The target is a tyrosine-type recombinase/integrase from Enterobacteriaceae.

Target sequence: MLTDTKLKHLKAREKNYKIADRDGLYVLVTPAGSVTFRYDYRINNRRETLTIGRYGSEGINLVEARGKLAEAKKLITARISPAIKKQEIRKVLSFREYEKHWRKTWNVAESTKALRLSIMDKEVLPYFGKRTLKEISPTDLRILCEEIRDRGAPSTALNVRHLVSKVFEFAIDRGVEVDNPALRVKAKSIATFKPKGRALSEREIGVFFNALA

Starting binder: SSEEDEEIKEDPRALLADLESGKLKDATEKEMERVFMILLYRLGVALMSENDEMVEVVYRAIDLVAAQLKKLKEQ

In silico complex, binder last:
């Protein structure tokens, strides 16, 4: 049976090891010194492991872990896999939530930030924000981009494709199992520019300068 | 004087290098507006080409030009 004092004094070993608490709760201690609360169970003739949380100041304490175990056991009694439910919640996060997390990683100048925010808030989030990533198809992206192009904003349309692609790349890098819809929407099919040509229209320039304000 | 004859580069990497080095620090508002227009066009080309690296180069250059234009317009 674990105590907070015992958890605080656990030492890493050369191999992973486990220490049991009660009711099937245990901790896994890694060679790197990570201490993680886990619970092994059977459901629908499968063996599954729930990772409840990491012990520590950035994680949870023993009391919190025991509470989360009790909640997980209620799901198991109802024949709902807590491990699968946790995974599904992560998969169904909306485009708005992933874009919100992605924008926190930006290391860009203020004008680029302002332009991205203007495009995202005005052209993308009203259409895609409440959808899950799986609900956004290549056709949906192409239609949005073509509508923006047809309003006279081909550079903005290409930027929309680019920004949506980056949100999906961000999610995929973090383990979300989705396809990036931009890979099936060629940029040249939306708009083309000659290698050397005229400046953008006064309207397109105005969109950019409004984003800087 | 031949100061008006200075050629403005159209390659985004070359423009960024000039902006970062301070070579264009004394450019007029009109000259900086021309650089800005070149970069907006090059942004479209980079986006069309799906060249993510070049898109970032162009945005970086635009940031420097926008900051300088803001300073020039406030005078």
């Amino acid at each position: 049976m674990l105590t907070d004092t015992k958890l605080k004094h656990l030492k890493a070993r050369e191999k992973n090891y486990k220490i049991a608490d009660r009711d099937g709760l245990y901790v896994l201690v890694t060679p790197a010194g990570s201490v993680t609360f886990r619970y092994d169970y059977r459901i629908n003739n499968r063996r599954e492991t729930l990772t409840i949380g990491r012990y520590g100041s950035e994680g949870i304490n023993l009391v919190e872990a025991r509470g989360k175990l009790a909640e997980a056991k209620k799901l198991i009694t109802a024949r709902i896999s807590p491990a699968i439910k946790k995974q599904e919640i992560r998969k169904v996060l909306s485009f708005r939530e992933y874009e919100k997390h992605w924008r926190k990683t930006w290391n860009v100048a203020e004008s680029t930030k302002a332009l991205r925010l203007s495009i995202m808030d005005k052209e993308v989030l009203p259409y895609f924000g409440k959808r899950t990533l799986k609900e956004i198809s290549p056709t949906d992206l192409r239609i949005l981009c073509e509508e923006i192009r047809d309003r006279g904003a081909p550079s903005t349309a290409l930027n929309v494709r680019h920004l949506v692609s980056k949100v999906f790349e961000f999610a995929i890098d973090r383990g979300v199992e989705v396809d990036n819809p931009a890979l099936r929407v060629k940029a040249k099919s939306i708009a083309t520019f000659k290698p050397k040509g005229r400046a953008l229209s006064e309207r397109e320039i105005g969109v950019f300068f409004n984003a800087l304000a | 004087s031949s100061e008006e004859d200075e050629e403005i580069k159209e390659d985004p990497r070359a423009l960024l290098a000039d902006l970062e080095s301070g070579k264009l620090k004394d450019a007029t508002e009109k000259e900086m507006e021309r650089v800005f227009m070149i970069l907006l066009y090059r942004l479209g080309v980079a986006l069309m080409s799906e060249n993510d690296e070049m898109v970032e180069v162009v945005y970086r250059a635009i940031d420097l030009v926008a900051a300088q234009l803001k300073k020039l317009k406030e005078q």

All structures and binding outcomes here are computed predictions; none has been measured.

## Step 1: Positions 44, 47 and 56

The binder takes three swaps: glycine 44 to arginine, leucine 47 to glutamine and glutamate 56 to glutamine. Gly44 grazes the target's Ser155, Leu158 and Phe193, Leu47 rests on its Leu158, Asn159 and His162, and Glu56 forms a salt bridge with its Arg116.

The predicted effect on binding is negative, so the starting design remains the reference. The variant cannot be placed reliably. Crowding at 44, added polarity at 47 or the lost charge could each contribute.

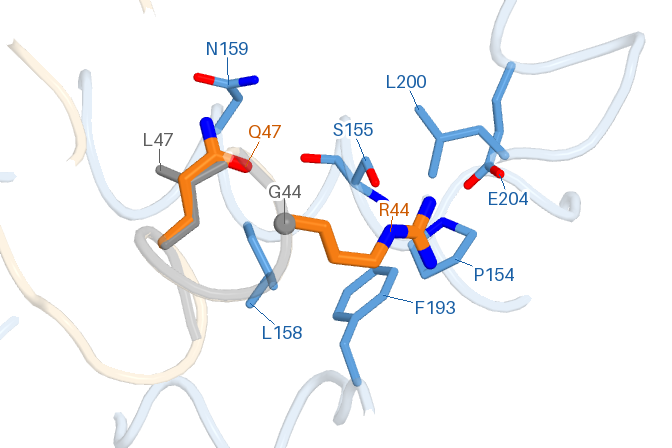
Leucine 47 to glutamine and glycine 44 to arginine, overlaid on the earlier pose near target Ser155, Leu158 and Phe193, with old side chains gray, new ones orange and target residues blue. These views use one predicted model apiece and draw its polar contacts as dashes; the text goes by what most predictions agree on, which may be fewer bonds.

## Step 2: Positions 41, 62 and 63

The swaps are tyrosine 41 to isoleucine, isoleucine 62 to valine and aspartate 63 to glycine. Tyr41 lies along the target's Phe193–Arg198 loop, hydrogen bonding to the Lys194 backbone. Ile62 touches target Phe208, and Asp63 hydrogen bonds to target Ala109, Ser111 and Thr112.

Of the two designs, the reference is by far the better predicted binder and is kept. No dependable pose emerges, perhaps because all three side chains shrink and polar anchors disappear.

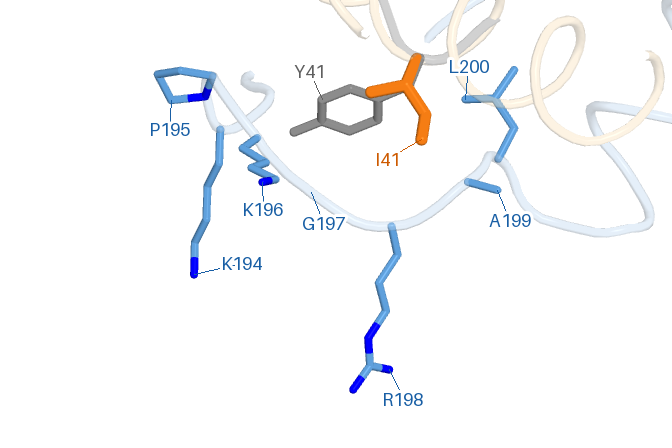
Tyrosine 41 to isoleucine, overlaid on the earlier pose beside target residues Lys194 to Leu200.

## Step 3: Position 48

The only swap is methionine 48 to glutamine. Met48 sits in the binder's second helix, against the target's Lys188, Thr192 and Phe193.

In this model, the swap appears to leave the binder much better at binding, and the variant becomes the reference. Gln48 keeps those neighbors and adds a hydrogen bond to the Phe193 backbone. An amide of similar reach probably suits this loop because it satisfies an exposed backbone group, outweighing some packing lost elsewhere.

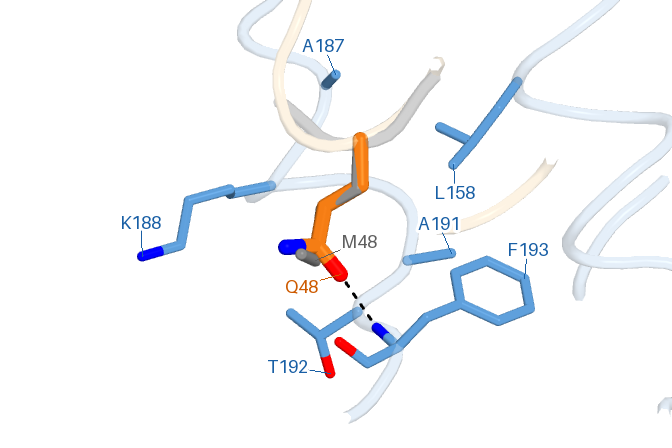
Methionine 48 to glutamine, beside target Lys188, Thr192 and Phe193.

## Step 4: Positions 31, 37 and 44

This step changes glutamate 31 to glutamine, methionine 37 to lysine and glycine 44 to asparagine. Glu31 has no lasting target contact, Met37 leans on target Ile205, and Gly44 skims target Ser155, Leu158 and Phe193.

The variant is predicted to bind far less strongly and is dropped. Asn44 hydrogen bonds to target Ser155, but Lys37 finds no partner and the binder shifts. Added bulk at 44 or lost hydrophobic packing at 37 may be responsible.

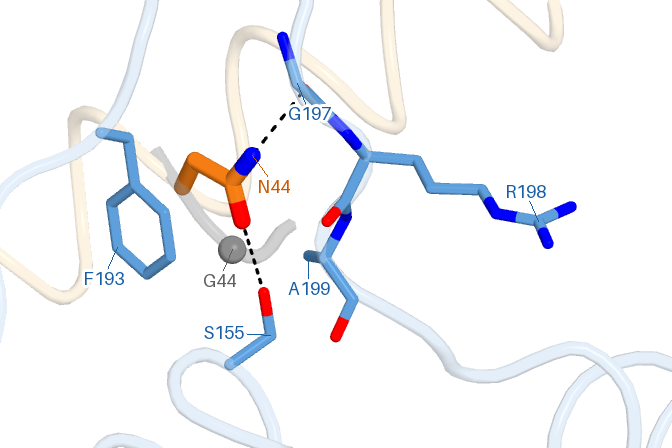
Glycine 44 to asparagine, near target Ser155, Phe193 and Ala199.

## Step 5: Positions 31, 59 and 66

The swaps are glutamate 31 to glutamine, tyrosine 59 to glutamate and alanine 66 to valine. Glu31 is free of the target. In the binder's third helix, Tyr59 contacts target Thr112, Leu115 and Asn159, while Ala66 brushes target Ser111 and Leu212.

The computed effect on binding is positive, and all three swaps enter the reference. Glu59 forms a salt bridge with target Arg116, Val66 settles against Ser111, and Gln31 remains unengaged. Charge pairing and closer packing plausibly help, though their shares cannot be separated.

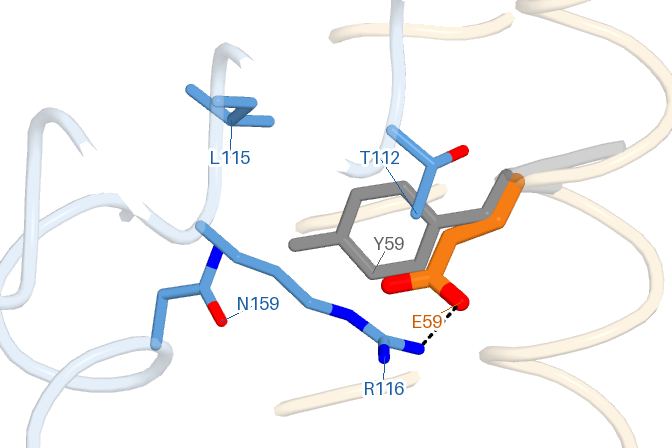
Tyrosine 59 to glutamate, near target Thr112, Leu115, Arg116 and Asn159.

## Step 6: Position 47

The single swap is leucine 47 to tyrosine, where the second helix meets the target's Leu158, Asn159 and His162.

Between reference and variant, the prediction strongly favors the reference, which stays. Tyr47 keeps the same partners and even hydrogen bonds to Asn159, so the contacts do not explain the loss. The rigid ring may fit poorly against this target helix.

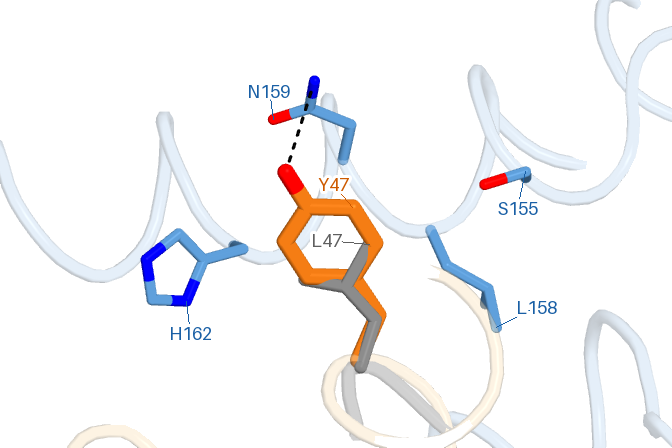
Leucine 47 to tyrosine, against target Leu158, Asn159 and His162.

## Step 7: Positions 5, 24 and 49

The swaps are aspartate 5 to leucine, leucine 24 to phenylalanine and serine 49 to glutamate. None of the original residues touches the target consistently.

The modelled binder appears no better or worse at binding, and the reference is unchanged. Leu5 and Phe24 stay unengaged. Glu49 pairs with target Lys188, but a salt bridge at the rim may gain little over contact with water.

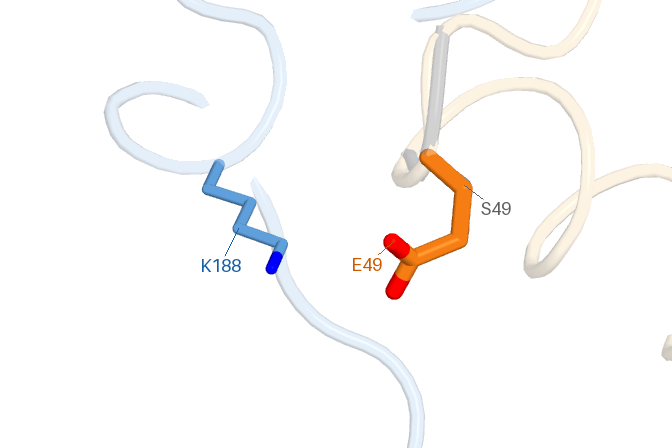
Serine 49 to glutamate, beside target Lys188.

## Step 8: Positions 37, 40 and 63

This step changes methionine 37 to arginine, leucine 40 to asparagine and aspartate 63 to serine. Met37 covers target Ile205 and Phe209, Leu40 meets target Leu200 and Phe208, and Asp63 hydrogen bonds to target Ser111 and Thr112.

The variant is expected to bind about as strongly and is not adopted. Arg37 forms a salt bridge with target Glu202, Asn40 hydrogen bonds to target Ser155 and Glu204, and Ser63 retains a bond to Ser111. The new polar contacts seem to offset the lost packing.

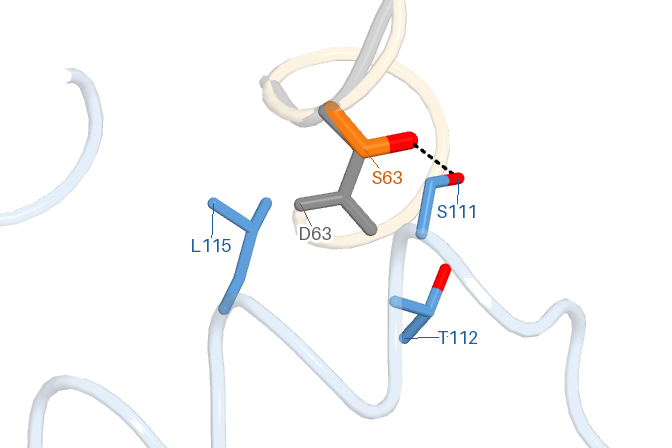
Aspartate 63 to serine, with the old binder overlaid on the new pose near target Ser111, Thr112 and Leu115.

## Step 9: Positions 5, 36 and 40

The swaps are aspartate 5 to leucine, phenylalanine 36 to leucine and leucine 40 to glutamine. Asp5 has no stable contact, whereas Phe36 rests on target Phe209 and Leu212, and Leu40 on target Leu200 and Phe208.

The effect on predicted binding is negative, so the reference stands. The binder shifts, bringing Leu5 onto Phe209 while Leu36 and Gln40 disengage. Unlike in step 8, position 40 gains no polar partners to replace its packing, which may contribute.

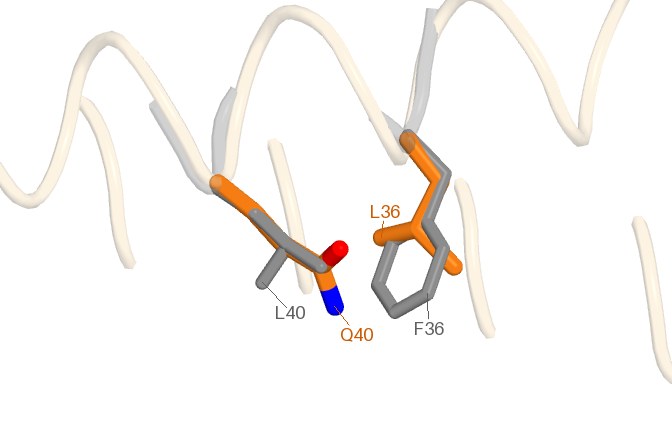
Leucine 40 to glutamine and phenylalanine 36 to leucine, with the old binder overlaid on the new pose and no target residue close enough to draw.

## Step 10: Positions 47, 50 and 63

The swaps are leucine 47 to phenylalanine, glutamate 50 to asparagine and aspartate 63 to serine. Leu47 contacts target Leu158, Asn159 and His162. Glu50, in a binder loop, pairs with target Arg161 and the Ala187 backbone, while Asp63 holds target Ser111 and Thr112.

The better predicted binder, by a wide margin, is the reference, which is retained. The variant has no trustworthy pose. Since Ser63 is tolerated in step 8, the ring at 47 and the lost salt bridge are likelier causes.

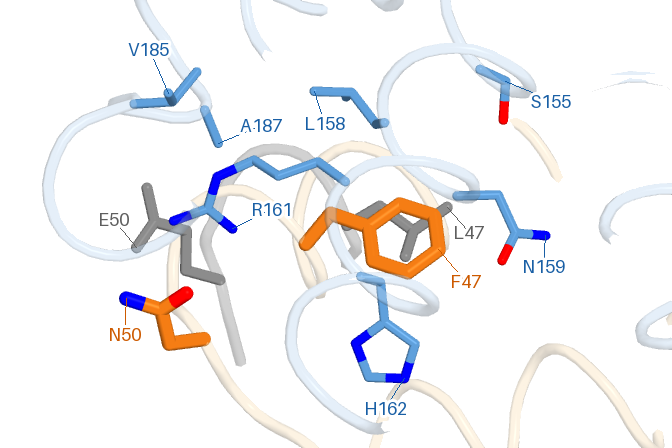
Leucine 47 to phenylalanine and glutamate 50 to asparagine, near target Leu158, Arg161, His162 and Ala187.

## Step 11: Positions 10, 42 and 63

This step changes glutamate 10 to alanine, arginine 42 to phenylalanine and aspartate 63 to alanine. Glu10 pairs with target Arg198, Arg42 hydrogen bonds to the target backbone at Pro195 and Gly197, and Asp63 to target Ser111 and Thr112.

In the model, the swaps leave the binder much worse at binding, and they are discarded. The pose moves, with Phe42 unengaged and both alanines only grazing the target. None of these side chains can hydrogen bond, which probably loosens the binder's alignment.

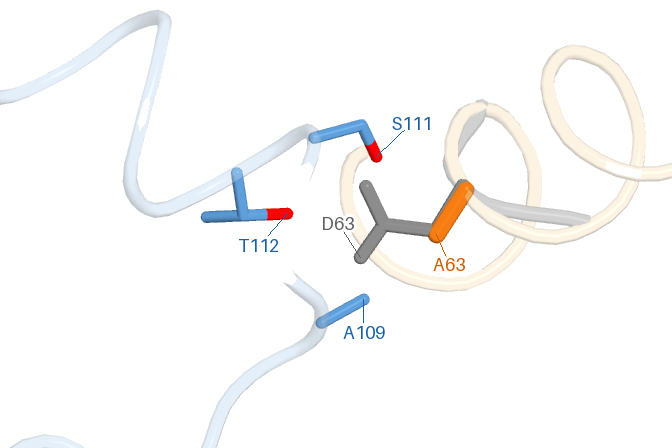
Aspartate 63 to alanine, with the old binder overlaid on the new pose near target Ala109, Ser111 and Thr112.

## Step 12: Position 48

The lone swap is glutamine 48 to leucine. Gln48 touches target Lys188 and Thr192 and hydrogen bonds to the Phe193 backbone.

The variant is predicted to bind less strongly, so Gln48 stays. Leu48 nestles among target Leu158, Ala187, Lys188 and Phe193, but the backbone bond disappears, as does that from binder Tyr41 to target Lys194. Together with step 3, this suggests that hydrogen bonding matters more here than hydrophobicity.

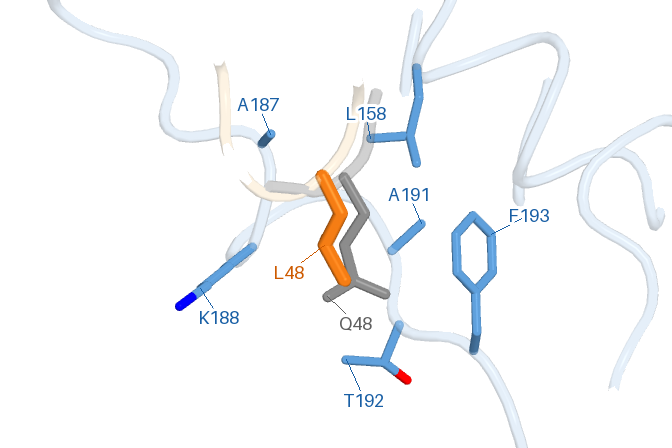
Glutamine 48 to leucine, among target Leu158, Ala187, Lys188 and Phe193.

## Step 13: Positions 41, 48 and 52

The swaps are tyrosine 41 to phenylalanine, glutamine 48 to glutamate and aspartate 52 to glutamate. Tyr41 lines the target loop and bonds to its Lys194 backbone, and Gln48 bonds to its Phe193 backbone. Asp52 pairs with target Lys166, near the like-charged Glu169.

The computed effect on binding is strongly negative, and the reference holds. Glu48 and Glu52 preserve the earlier interactions, while Phe41 touches only target Gly197. The missing hydroxyl is a plausible cause, although a charge at 48 could also be costly.

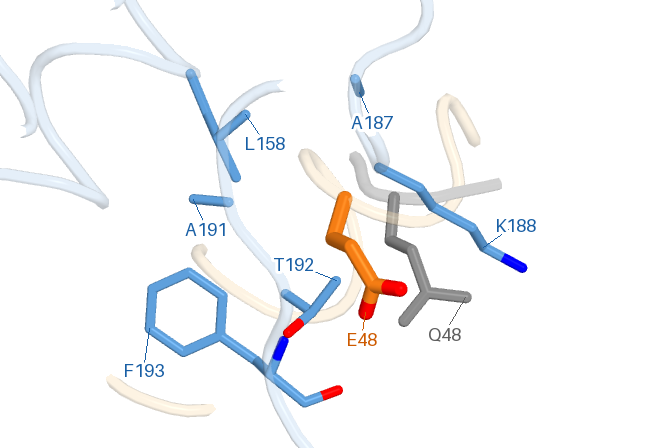
Glutamine 48 to glutamate, beside target Lys188, Thr192 and Phe193.

## Step 14: Positions 10, 47 and 55

This step changes glutamate 10 to aspartate, leucine 47 to valine and valine 55 to glutamate. Glu10 pairs with target Arg198, Leu47 lies on target Leu158, Asn159 and His162, and Val55 just reaches His162.

Of the two, the reference is predicted to bind far better and is kept. The variant's placement is uncertain. Shorter side chains may miss their partners, or Glu55 may sit poorly at the interface.

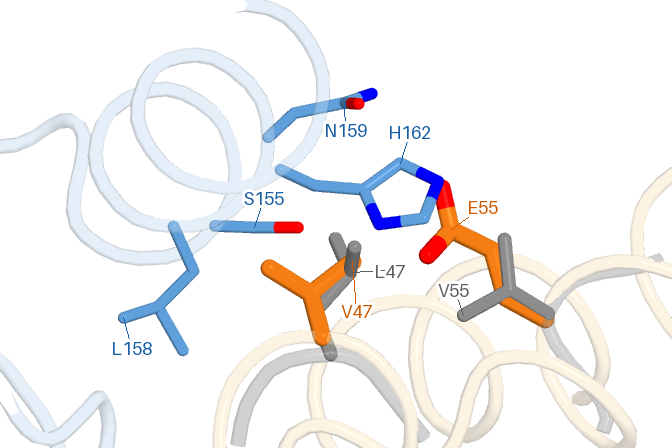
Leucine 47 to valine and valine 55 to glutamate, overlaid on the earlier pose near target Leu158, Asn159 and His162.

## Step 15: Positions 48, 59 and 66

The swaps are glutamine 48 to leucine, glutamate 59 to aspartate and valine 66 to methionine. Gln48 bonds to the target's Phe193 backbone, Glu59 contacts its Thr112 and Arg116, and Val66 its Ser111.

In this model, the binder appears much worse at binding, and the swaps are dropped. Leu48 again forfeits the backbone bond. Asp59 keeps the salt bridge but leaves Thr112, and Met66 turns toward target Phe208, Phe209 and Leu212. These changes may compound the cost of leucine seen in step 12.

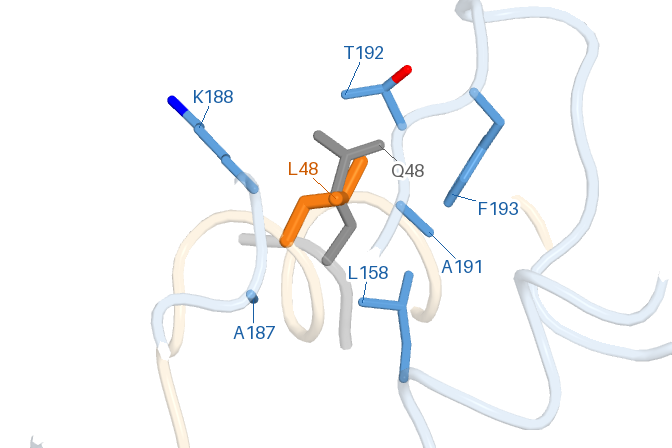
Glutamine 48 to leucine, near target Leu158, Lys188, Thr192 and Phe193.

## The resulting design

The best design is the reference from step 5, carrying Gln31, Gln48, Glu59 and Val66. It has a confidently modelled interface and is predicted to bind far better than the start.

Final binder: SSEEDEEIKEDPRALLADLESGKLKDATEKQMERVFMILLYRLGVALQSENDEMVEVVERAIDLVVAQLKKLKEQ

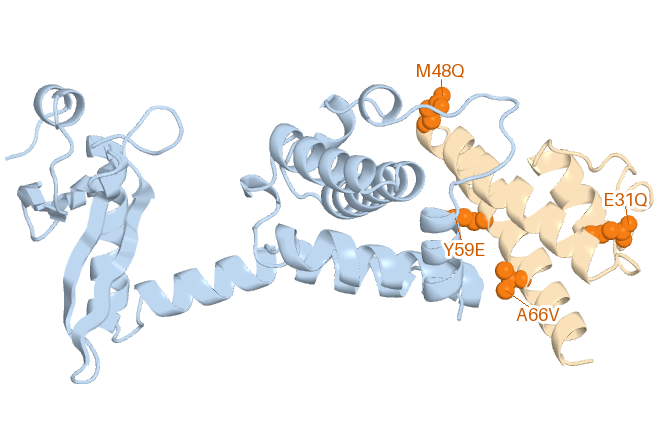
The final complex, with the target pale blue, the binder pale orange and side chains that differ from the start as orange spheres.

## What the target wants

The predictions favor binder side chains that hydrogen bond to the backbone of the target's Phe193–Gly197 loop. The evidence is clearest for glutamine at 48, with Tyr41 and Arg42 supported by combined swaps. Binder position 47 favors leucine against the target's Leu158–His162 helix, and 44 appears best left as glycine.

Binder Phe36, Met37 and Leu40 cover the target's hydrophobic Leu200–Leu212 patch; polar replacements at 37 and 40 break even only in a variant where they find new partners. Acidic binder residues at 10, 50, 52 and 59 match target Arg198, Arg161, Lys166 and Arg116, respectively. Near target Ser111, the predictions favor a hydrogen-bonding side chain at 63, with valine fitting at 66.

They disfavor aromatic rings at 47, hydrophobic residues at 48 and stripping away polar anchors. An extra contact alone does not assure better predicted binding.